# Changing a nanobody against a Streptomyces DUF397 protein

We start with a nanobody modelled against a DUF397 domain-containing protein from Streptomyces.

The target sequence, possibly one domain of the protein: MSTKRRLRKLVVDETAVYRWSVSHRHSTEGPCAEVLTLGRDGTTTRLVFLGGQGRFVPDGWLHSGCVAIGEASLNLHEPGVVRAFVDEAARRGLLGGPAEVDGWELFPAVAAARARDA

The starting nanobody: QVQLQESGGGLVQAGGSLRLSCAASGTDIGNYPMGWYRQAPGKQREWVAGITTSGTGTYADFVKGRFTISRDNAKNTVFLQMNSLKPEDTAVYYCNRLHLTDDDEELPWGKGTQVTVSS

Predicted structure:
Amino acid sequence: MSTKRRLRKLVVDETAVYRWSVSHRHSTEGPCAEVLTLGRDGTTTRLVFLGGQGRFVPDGWLHSGCVAIGEASLNLHEPGVVRAFVDEAARRGLLGGPAEVDGWELFPAVAAARARDA
Amino acid sequence: QVQLQESGGGLVQAGGSLRLSCAASGTDIGNYPMGWYRQAPGKQREWVAGITTSGTGTYADFVKGRFTISRDNAKNTVFLQMNSLKPEDTAVYYCNRLHLTDDDEELPWGKGTQVTVSS
Repeated sequence: MSTKRRLRKLVVDETAVYRWSVSHRHSTEGPCAEVLTLGRDGTTTRLVFLGGQGRFVPDGWLHSGCVAIGEASLNLHEPGVVRAFVDEAARRGLLGGPAEVDGWELFPAVAAARARDA
Repeated sequence: QVQLQESGGGLVQAGGSLRLSCAASGTDIGNYPMGWYRQAPGKQREWVAGITTSGTGTYADFVKGRFTISRDNAKNTVFLQMNSLKPEDTAVYYCNRLHLTDDDEELPWGKGTQVTVSS
């Protein structure tokens, strides 16, 4: 069951403020998914993490935001993780472009960036 | 004017193979994660397989190992390669976008393509 949600703010710098939220889809009639929604200047981009095939998403209620491949894990509720996804999406020119993006494509770069900054 | 057109179904003996196609018009389905669904008579439509916008597939437990979902975004088309077919796979097959949040609207459903697997 997905829920309507309020976008939270992520302040990147003086002129760059993103609004973001995380939603979880658990369905007996489809894959579980985590969706990170990023908004700026009236546009949104959704980073979609479909579970399955070695890609792990929560199989439970909405308080979890962890997505994982192998031993790497990221919590989408952490503002630092969200910031890393924003940075990577911006670097790839994906913000303001496609409405839905495969979040797993960005995952390795974000996980590497987070490991360096830890 | 969005239309989804499924094709490639037919009658096949158990153990056989079919390749289903879903051609879209009126929208760019490359913007969406997509799925295949099926519906047997008297049953609810059920999800079979899904695919990310980047082409990574995921599958319902009952079909893992036998089916492969793929997409060709340049042709605005999604595919389902069905191998080792069983009589239980008999159904009408449909494609649509994955419905991942309450804000997601279904695309208009196509007529589907009939798959019939004889023993």

Numbering runs sequentially along each chain, with no antibody scheme. The structures are computed, and each outcome reflects a predicted interface score rather than a measured affinity.

The nanobody sits across the target's strands and neighbouring loops. CDR3 lies against target Pro31, Val35, Val48 and Leu50, and forms salt bridges with target Arg46 and Glu100. CDR1 touches target Val48 and Glu100, CDR2 hydrogen-bonds to target Gly51, Asp102 and Glu105, and framework Trp47 rests on the target loop from Glu29 to Pro31.

Each trial is compared with the parent, the best design so far.

## Trial 1: L100K

L100K, in CDR3, ranks far lower than the parent. The binder's Leu100 packs against target Val35 and Val48, whereas the lysine variant cannot be placed reliably. A positive charge probably suits this hydrophobic patch poorly.

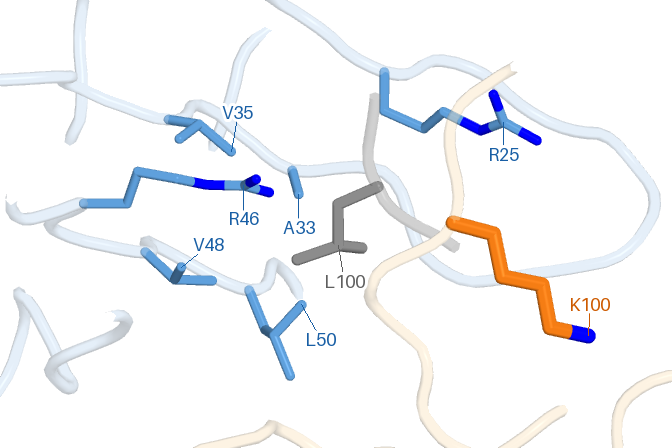
L100K laid onto the parent's pose near target Val35, Arg46 and Val48, with the old side chain gray, the new one orange and target residues blue. Throughout, dashed lines are the polar contacts of just the one model drawn; only those that persist from model to model count as bonds in the text.

## Trial 2: R97K

R97K is inferior by the score. In CDR3, Arg97 forms a salt bridge with target Glu100, despite the like charge of target Arg46 nearby. Lysine keeps the charge but leaves the pose uncertain, so arginine's reach and broad hydrogen-bonding group may matter.

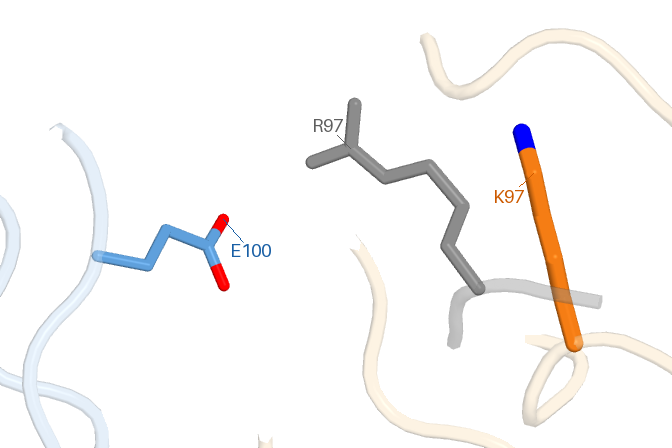
R97K beside target Glu100.

## Trial 3: D104E

With D104E, the nanobody is predicted to bind much worse. Its CDR3 Asp104 pairs with target Arg46 while lying close to the negative target Glu100. Glutamate gives no dependable pose; perhaps its extra carbon puts the charge in a less favorable spot.

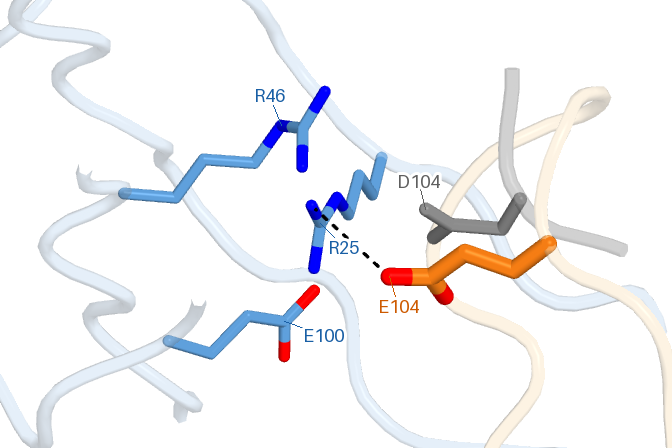
D104E with target Arg25, Arg46 and Glu100.

## Trial 4: P33V

P33V ranks higher and becomes the parent. In CDR1, Pro33 leans on target Val48 and Glu100, while valine makes a backbone hydrogen bond to that glutamate. Proline has no backbone NH to donate, so freeing this group may explain the gain. The binder's Leu100 also picks up target Glu100, although its Leu98 leaves target Leu50.

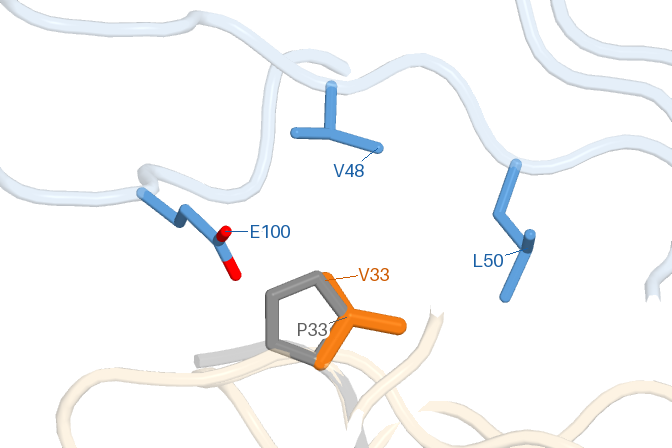
P33V near target Val48, Leu50 and Glu100.

## Trial 5: L98M

The CDR3 change L98M is predicted to bind worse. Leucine touches target Arg25 and Pro31; methionine keeps Pro31 and trades Arg25 for Leu50. Meanwhile, the binder loses the hydrogen bonds from Val33 to target Glu100 and from Thr58 to target Gly51. The longer side chain may be nudging the other loops out of place.

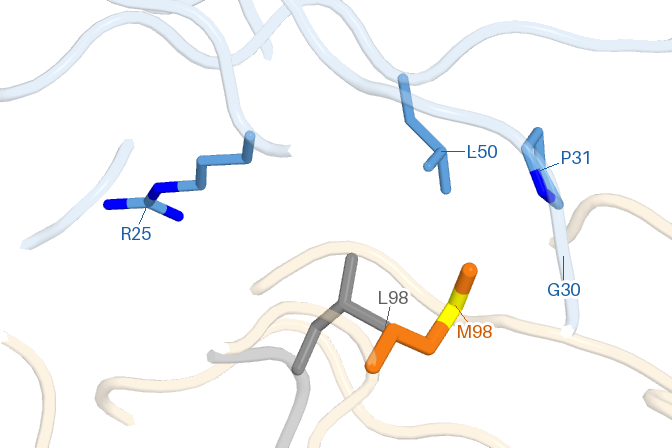
L98M among target Arg25, Pro31 and Leu50.

## Trial 6: T53W

By the score, T53W is inferior to the parent. Thr53, in CDR2, packs on target Glu100 and hydrogen-bonds to the backbone of target Asp102. Tryptophan drops that bond and spreads over target Val48 and Glu100 through Asp102. Its bulk seems to displace its neighbours: binder Val33 loses its hydrogen bond, and binder Thr52 and Ser54 stop packing on target Asp102.

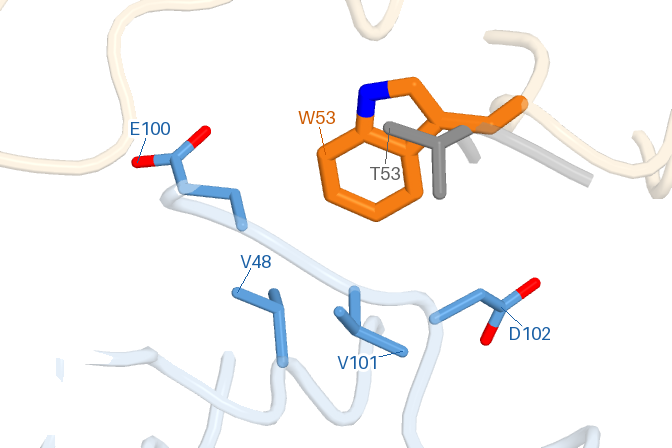
T53W with target Val48, Glu100, Val101 and Asp102.

## Trial 7: L98E

L98E ranks far lower. Where the binder's leucine rests on target Arg25 and Pro31, glutamate yields no trustworthy model of the complex. An acid near an arginine might look attractive, but this position appears to depend on nonpolar packing.

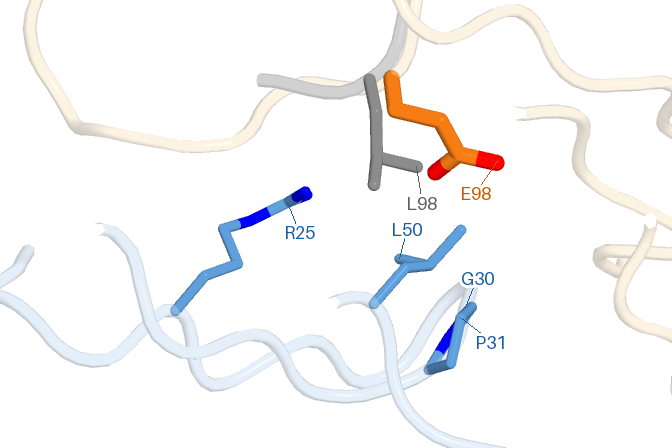
L98E near target Arg25, Pro31 and Leu50.

## Trial 8: L100I

L100I ranks about level with the parent, which we keep. Leucine contacts target Val48 and Glu100, and isoleucine contacts target Val35 and Val48. The binder's Asn31 also gains packing on target Ala99 and a backbone bond with target Glu100, to no net benefit. The patch seems to accept either branched hydrocarbon.

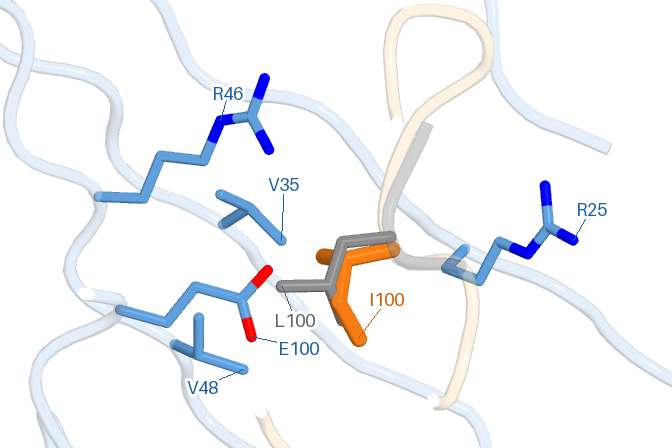
L100I beside target Val35, Val48 and Glu100.

## Trial 9: T53Y

T53Y leaves the score essentially unchanged, and the parent stays. Tyrosine only grazes target Glu100 and gives up threonine's bond to the target Asp102 backbone. Binder Ser54 and Thr58 lose contacts too, so the contacts do not explain the tie. Evidently the threonine's hydrogen bond can be spared.

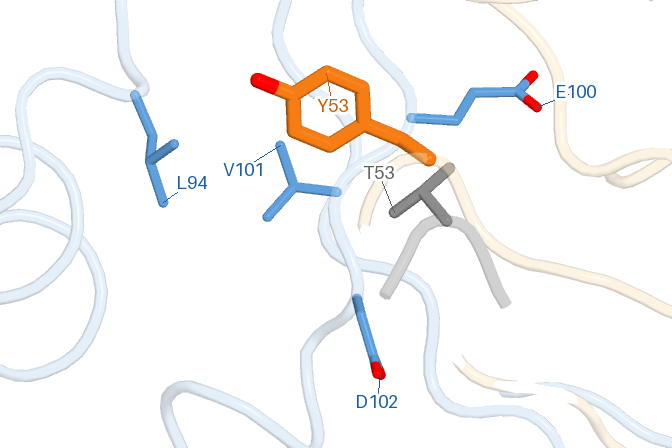
T53Y near target Glu100, Val101 and Asp102.

## Trial 10: L100Y

L100Y is predicted to bind worse. Tyrosine abandons leucine's partners, target Val48 and Glu100, for target Arg25 and Ala33. CDR3 rearranges its bonds: Asp103 gains a salt bridge to target Arg25, but Asp104 loses the one to target Arg46. The ring may be too large for leucine's place.

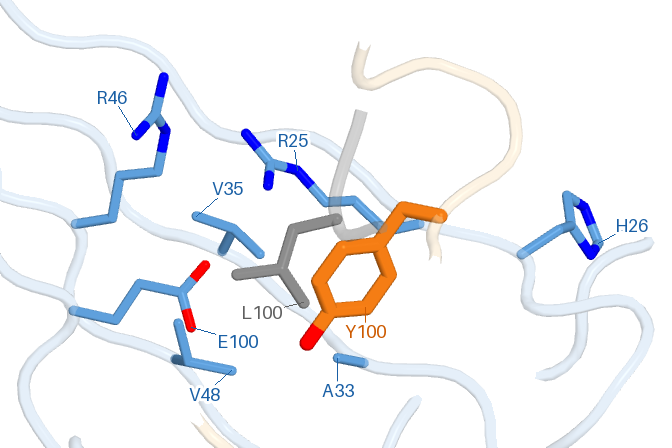
L100Y with target Arg25, Ala33, Val48 and Glu100.

## Trial 11: N31L

N31L, in CDR1, is far superior by the score, and we carry it forward. Asparagine hardly reaches target Glu100. Leucine packs on target Pro98 and Ala99, and its backbone hydrogen-bonds with that of target Glu100. A similar bond appears with L100I without a gain, which suggests that covering this nonpolar stretch of loop is an important part of the benefit.

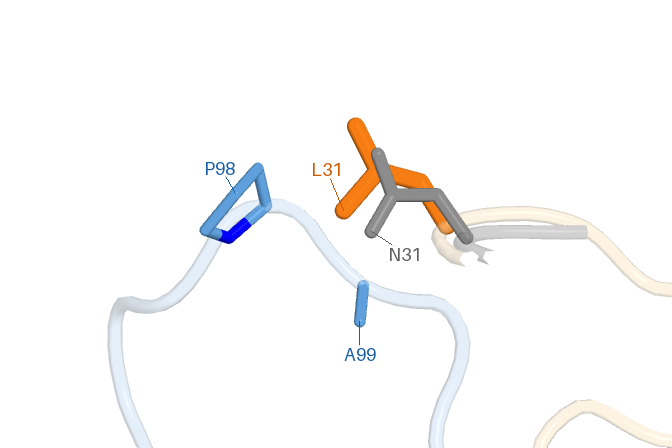
N31L against target Pro98 and Ala99.

## Trial 12: G50E

G50E ranks far below the parent. Gly50, in CDR2, just brushes target Leu50, and with glutamate the complex has no well-defined pose. There is probably little room here, and a hydrophobic neighbour offers nothing to a charge.

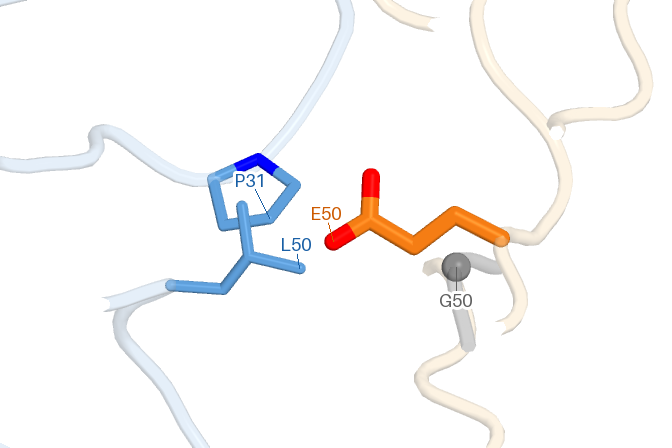
G50E near target Pro31 and Leu50.

## Trial 13: Y32S and S54E

Together, Y32S in CDR1 and S54E in CDR2 are predicted to bind much worse. The binder's Tyr32 skims target Glu100, and serine there has no lasting contact. Its Ser54 hydrogen-bonds to target Asp102 and packs on Asp102 and Glu105; glutamate instead finds target Val101 and the Asp102 backbone. The pose shifts, and binder Leu31 loses its hold. Repulsion between acids is plausible, but we cannot separate the two changes.

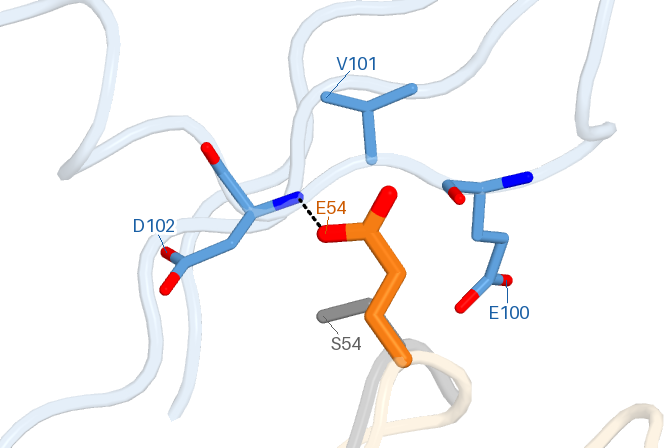
S54E near target Glu100, Val101 and Asp102, with the old binder laid onto the new pose.

## Trial 14: S54Q and T58I

The CDR2 pair S54Q and T58I is far inferior by the score. In the parent, Ser54 bonds to target Asp102, while Thr58 packs on target Pro31 and Leu50 and bonds to the Gly51 backbone. Both hydroxyls are removed, and no reliable pose emerges. Either change, or both, could be responsible.

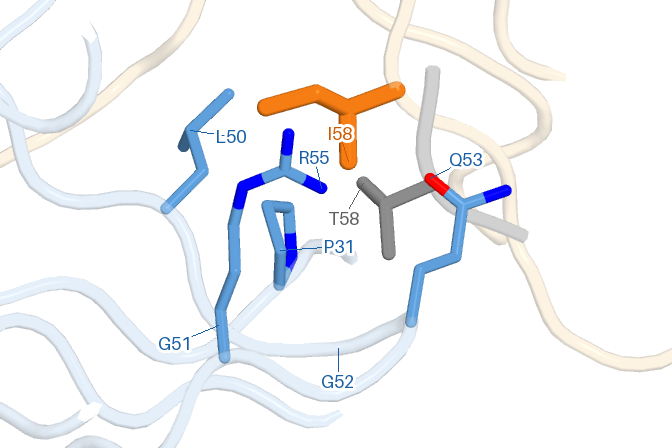
T58I with target Pro31, Leu50 and Gly51.

## Trial 15: T58Y and H99P

T58Y with H99P ranks higher, giving us a new parent. In CDR2, tyrosine gives up threonine's contact with target Pro31 and its bond to Gly51, but lies along target Leu50 through Gln53 and reaches Arg55. In CDR3, proline keeps histidine's backbone bond to target Arg25 and adds packing there. Binder Leu98 and Thr101 gain contact with target Leu50 and Val35, respectively. A flat ring suits a glycine-rich loop, and proline may steady CDR3, but neither change can take the credit alone.

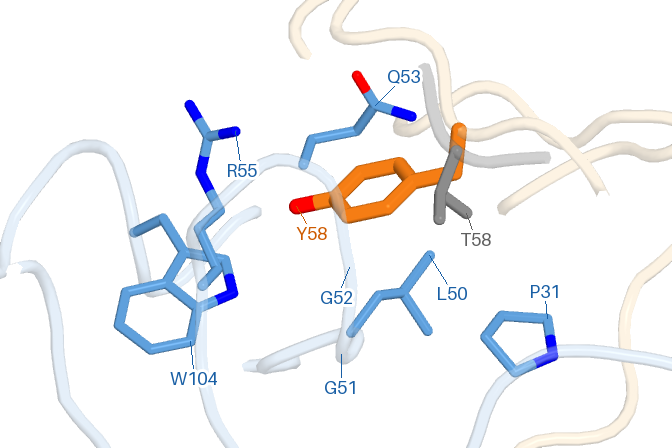
T58Y along target Leu50, Gly51, Gly52, Gln53 and Arg55.

## Trial 16: D104E

On this parent, D104E is predicted to bind worse. Like aspartate, glutamate bridges to target Arg46 and sits near target Glu100, but binder Thr101 loses touch with target Val35. As before, the extra length seems to be the problem, here perhaps by shifting CDR3.

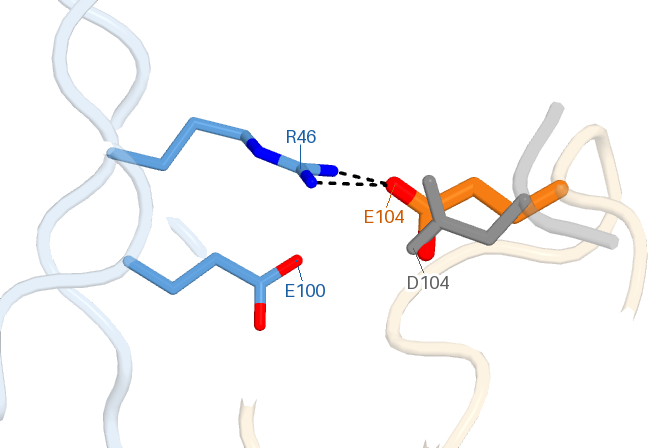
D104E with target Arg46 and Glu100.

## Trial 17: Y32V

Y32V ranks about the same, so the parent is retained. Tyrosine and valine both pack on target Glu100, suggesting that this CDR1 contact needs no aromatic ring.

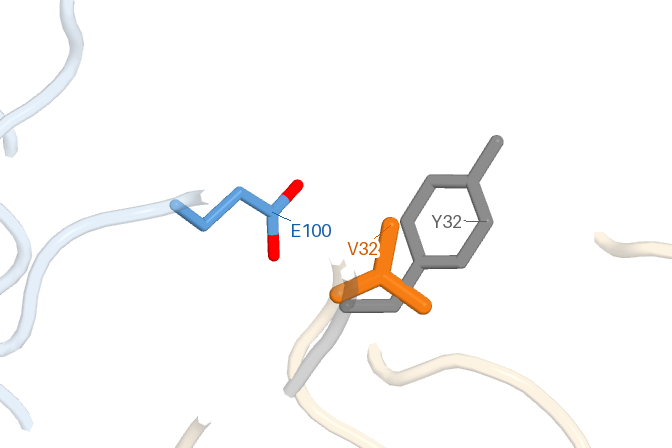
Y32V beside target Glu100.

## Trial 18: S54A and L98T

Combining S54A and L98T gives a design that ranks far lower. In CDR2, alanine still packs on target Asp102 and Glu105 but lacks serine's hydrogen bond to Asp102. In CDR3, threonine makes no consistent contact where leucine touches target Pro31 and Leu50. Both losses could contribute.

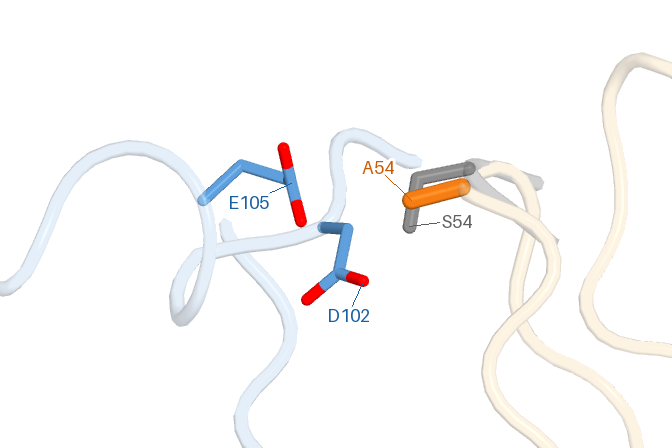
S54A near target Asp102 and Glu105.

## What this target wants from a binder

The best design carries N31L, P33V, T58Y and H99P. It ranks far higher than the start, and its predicted interface is confident.

Its sequence: QVQLQESGGGLVQAGGSLRLSCAASGTDIGLYVMGWYRQAPGKQREWVAGITTSGTGYYADFVKGRFTISRDNAKNTVFLQMNSLKPEDTAVYYCNRLPLTDDDEELPWGKGTQVTVSS

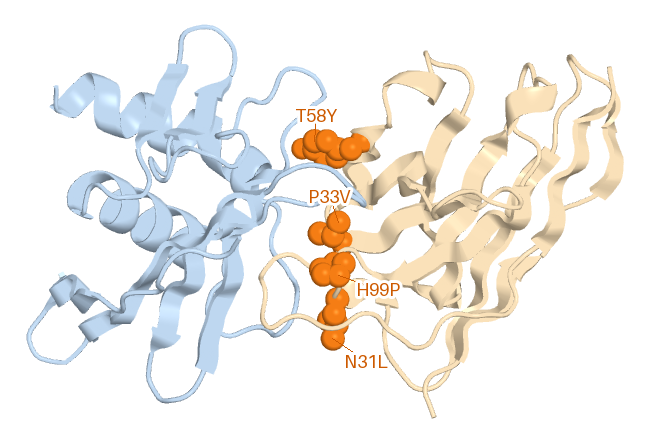
The final complex, with the target pale blue, the binder pale orange and side chains that differ from the start as orange spheres.

The predictions favor a CDR1 that grips the target loop from Pro98 to Glu100, with leucine at binder position 31 and a residue such as valine at 33 that can donate a backbone hydrogen bond. Binder positions 32 and 53 are more forgiving, although tryptophan at 53 ranks lower.

In CDR2, they favor keeping Gly50 and Ser54, the latter facing target Asp102, though every replacement of that serine comes with another change. Binder Tyr58 along the target's glycine-rich loop and Pro99 against target Arg25 are favored as a pair.

In CDR3, they favor leucine at 98 for target Pro31 and Leu50, and leucine or isoleucine at 100 for target Val48. The binder's Arg97 and Asp104 supply the salt bridges to target Glu100 and Arg46, and even replacements of the same charge rank lower. Above all, the predictions argue against charges at binder positions 50, 98 and 100, and against extra bulk that gains local contacts while costing neighbouring ones.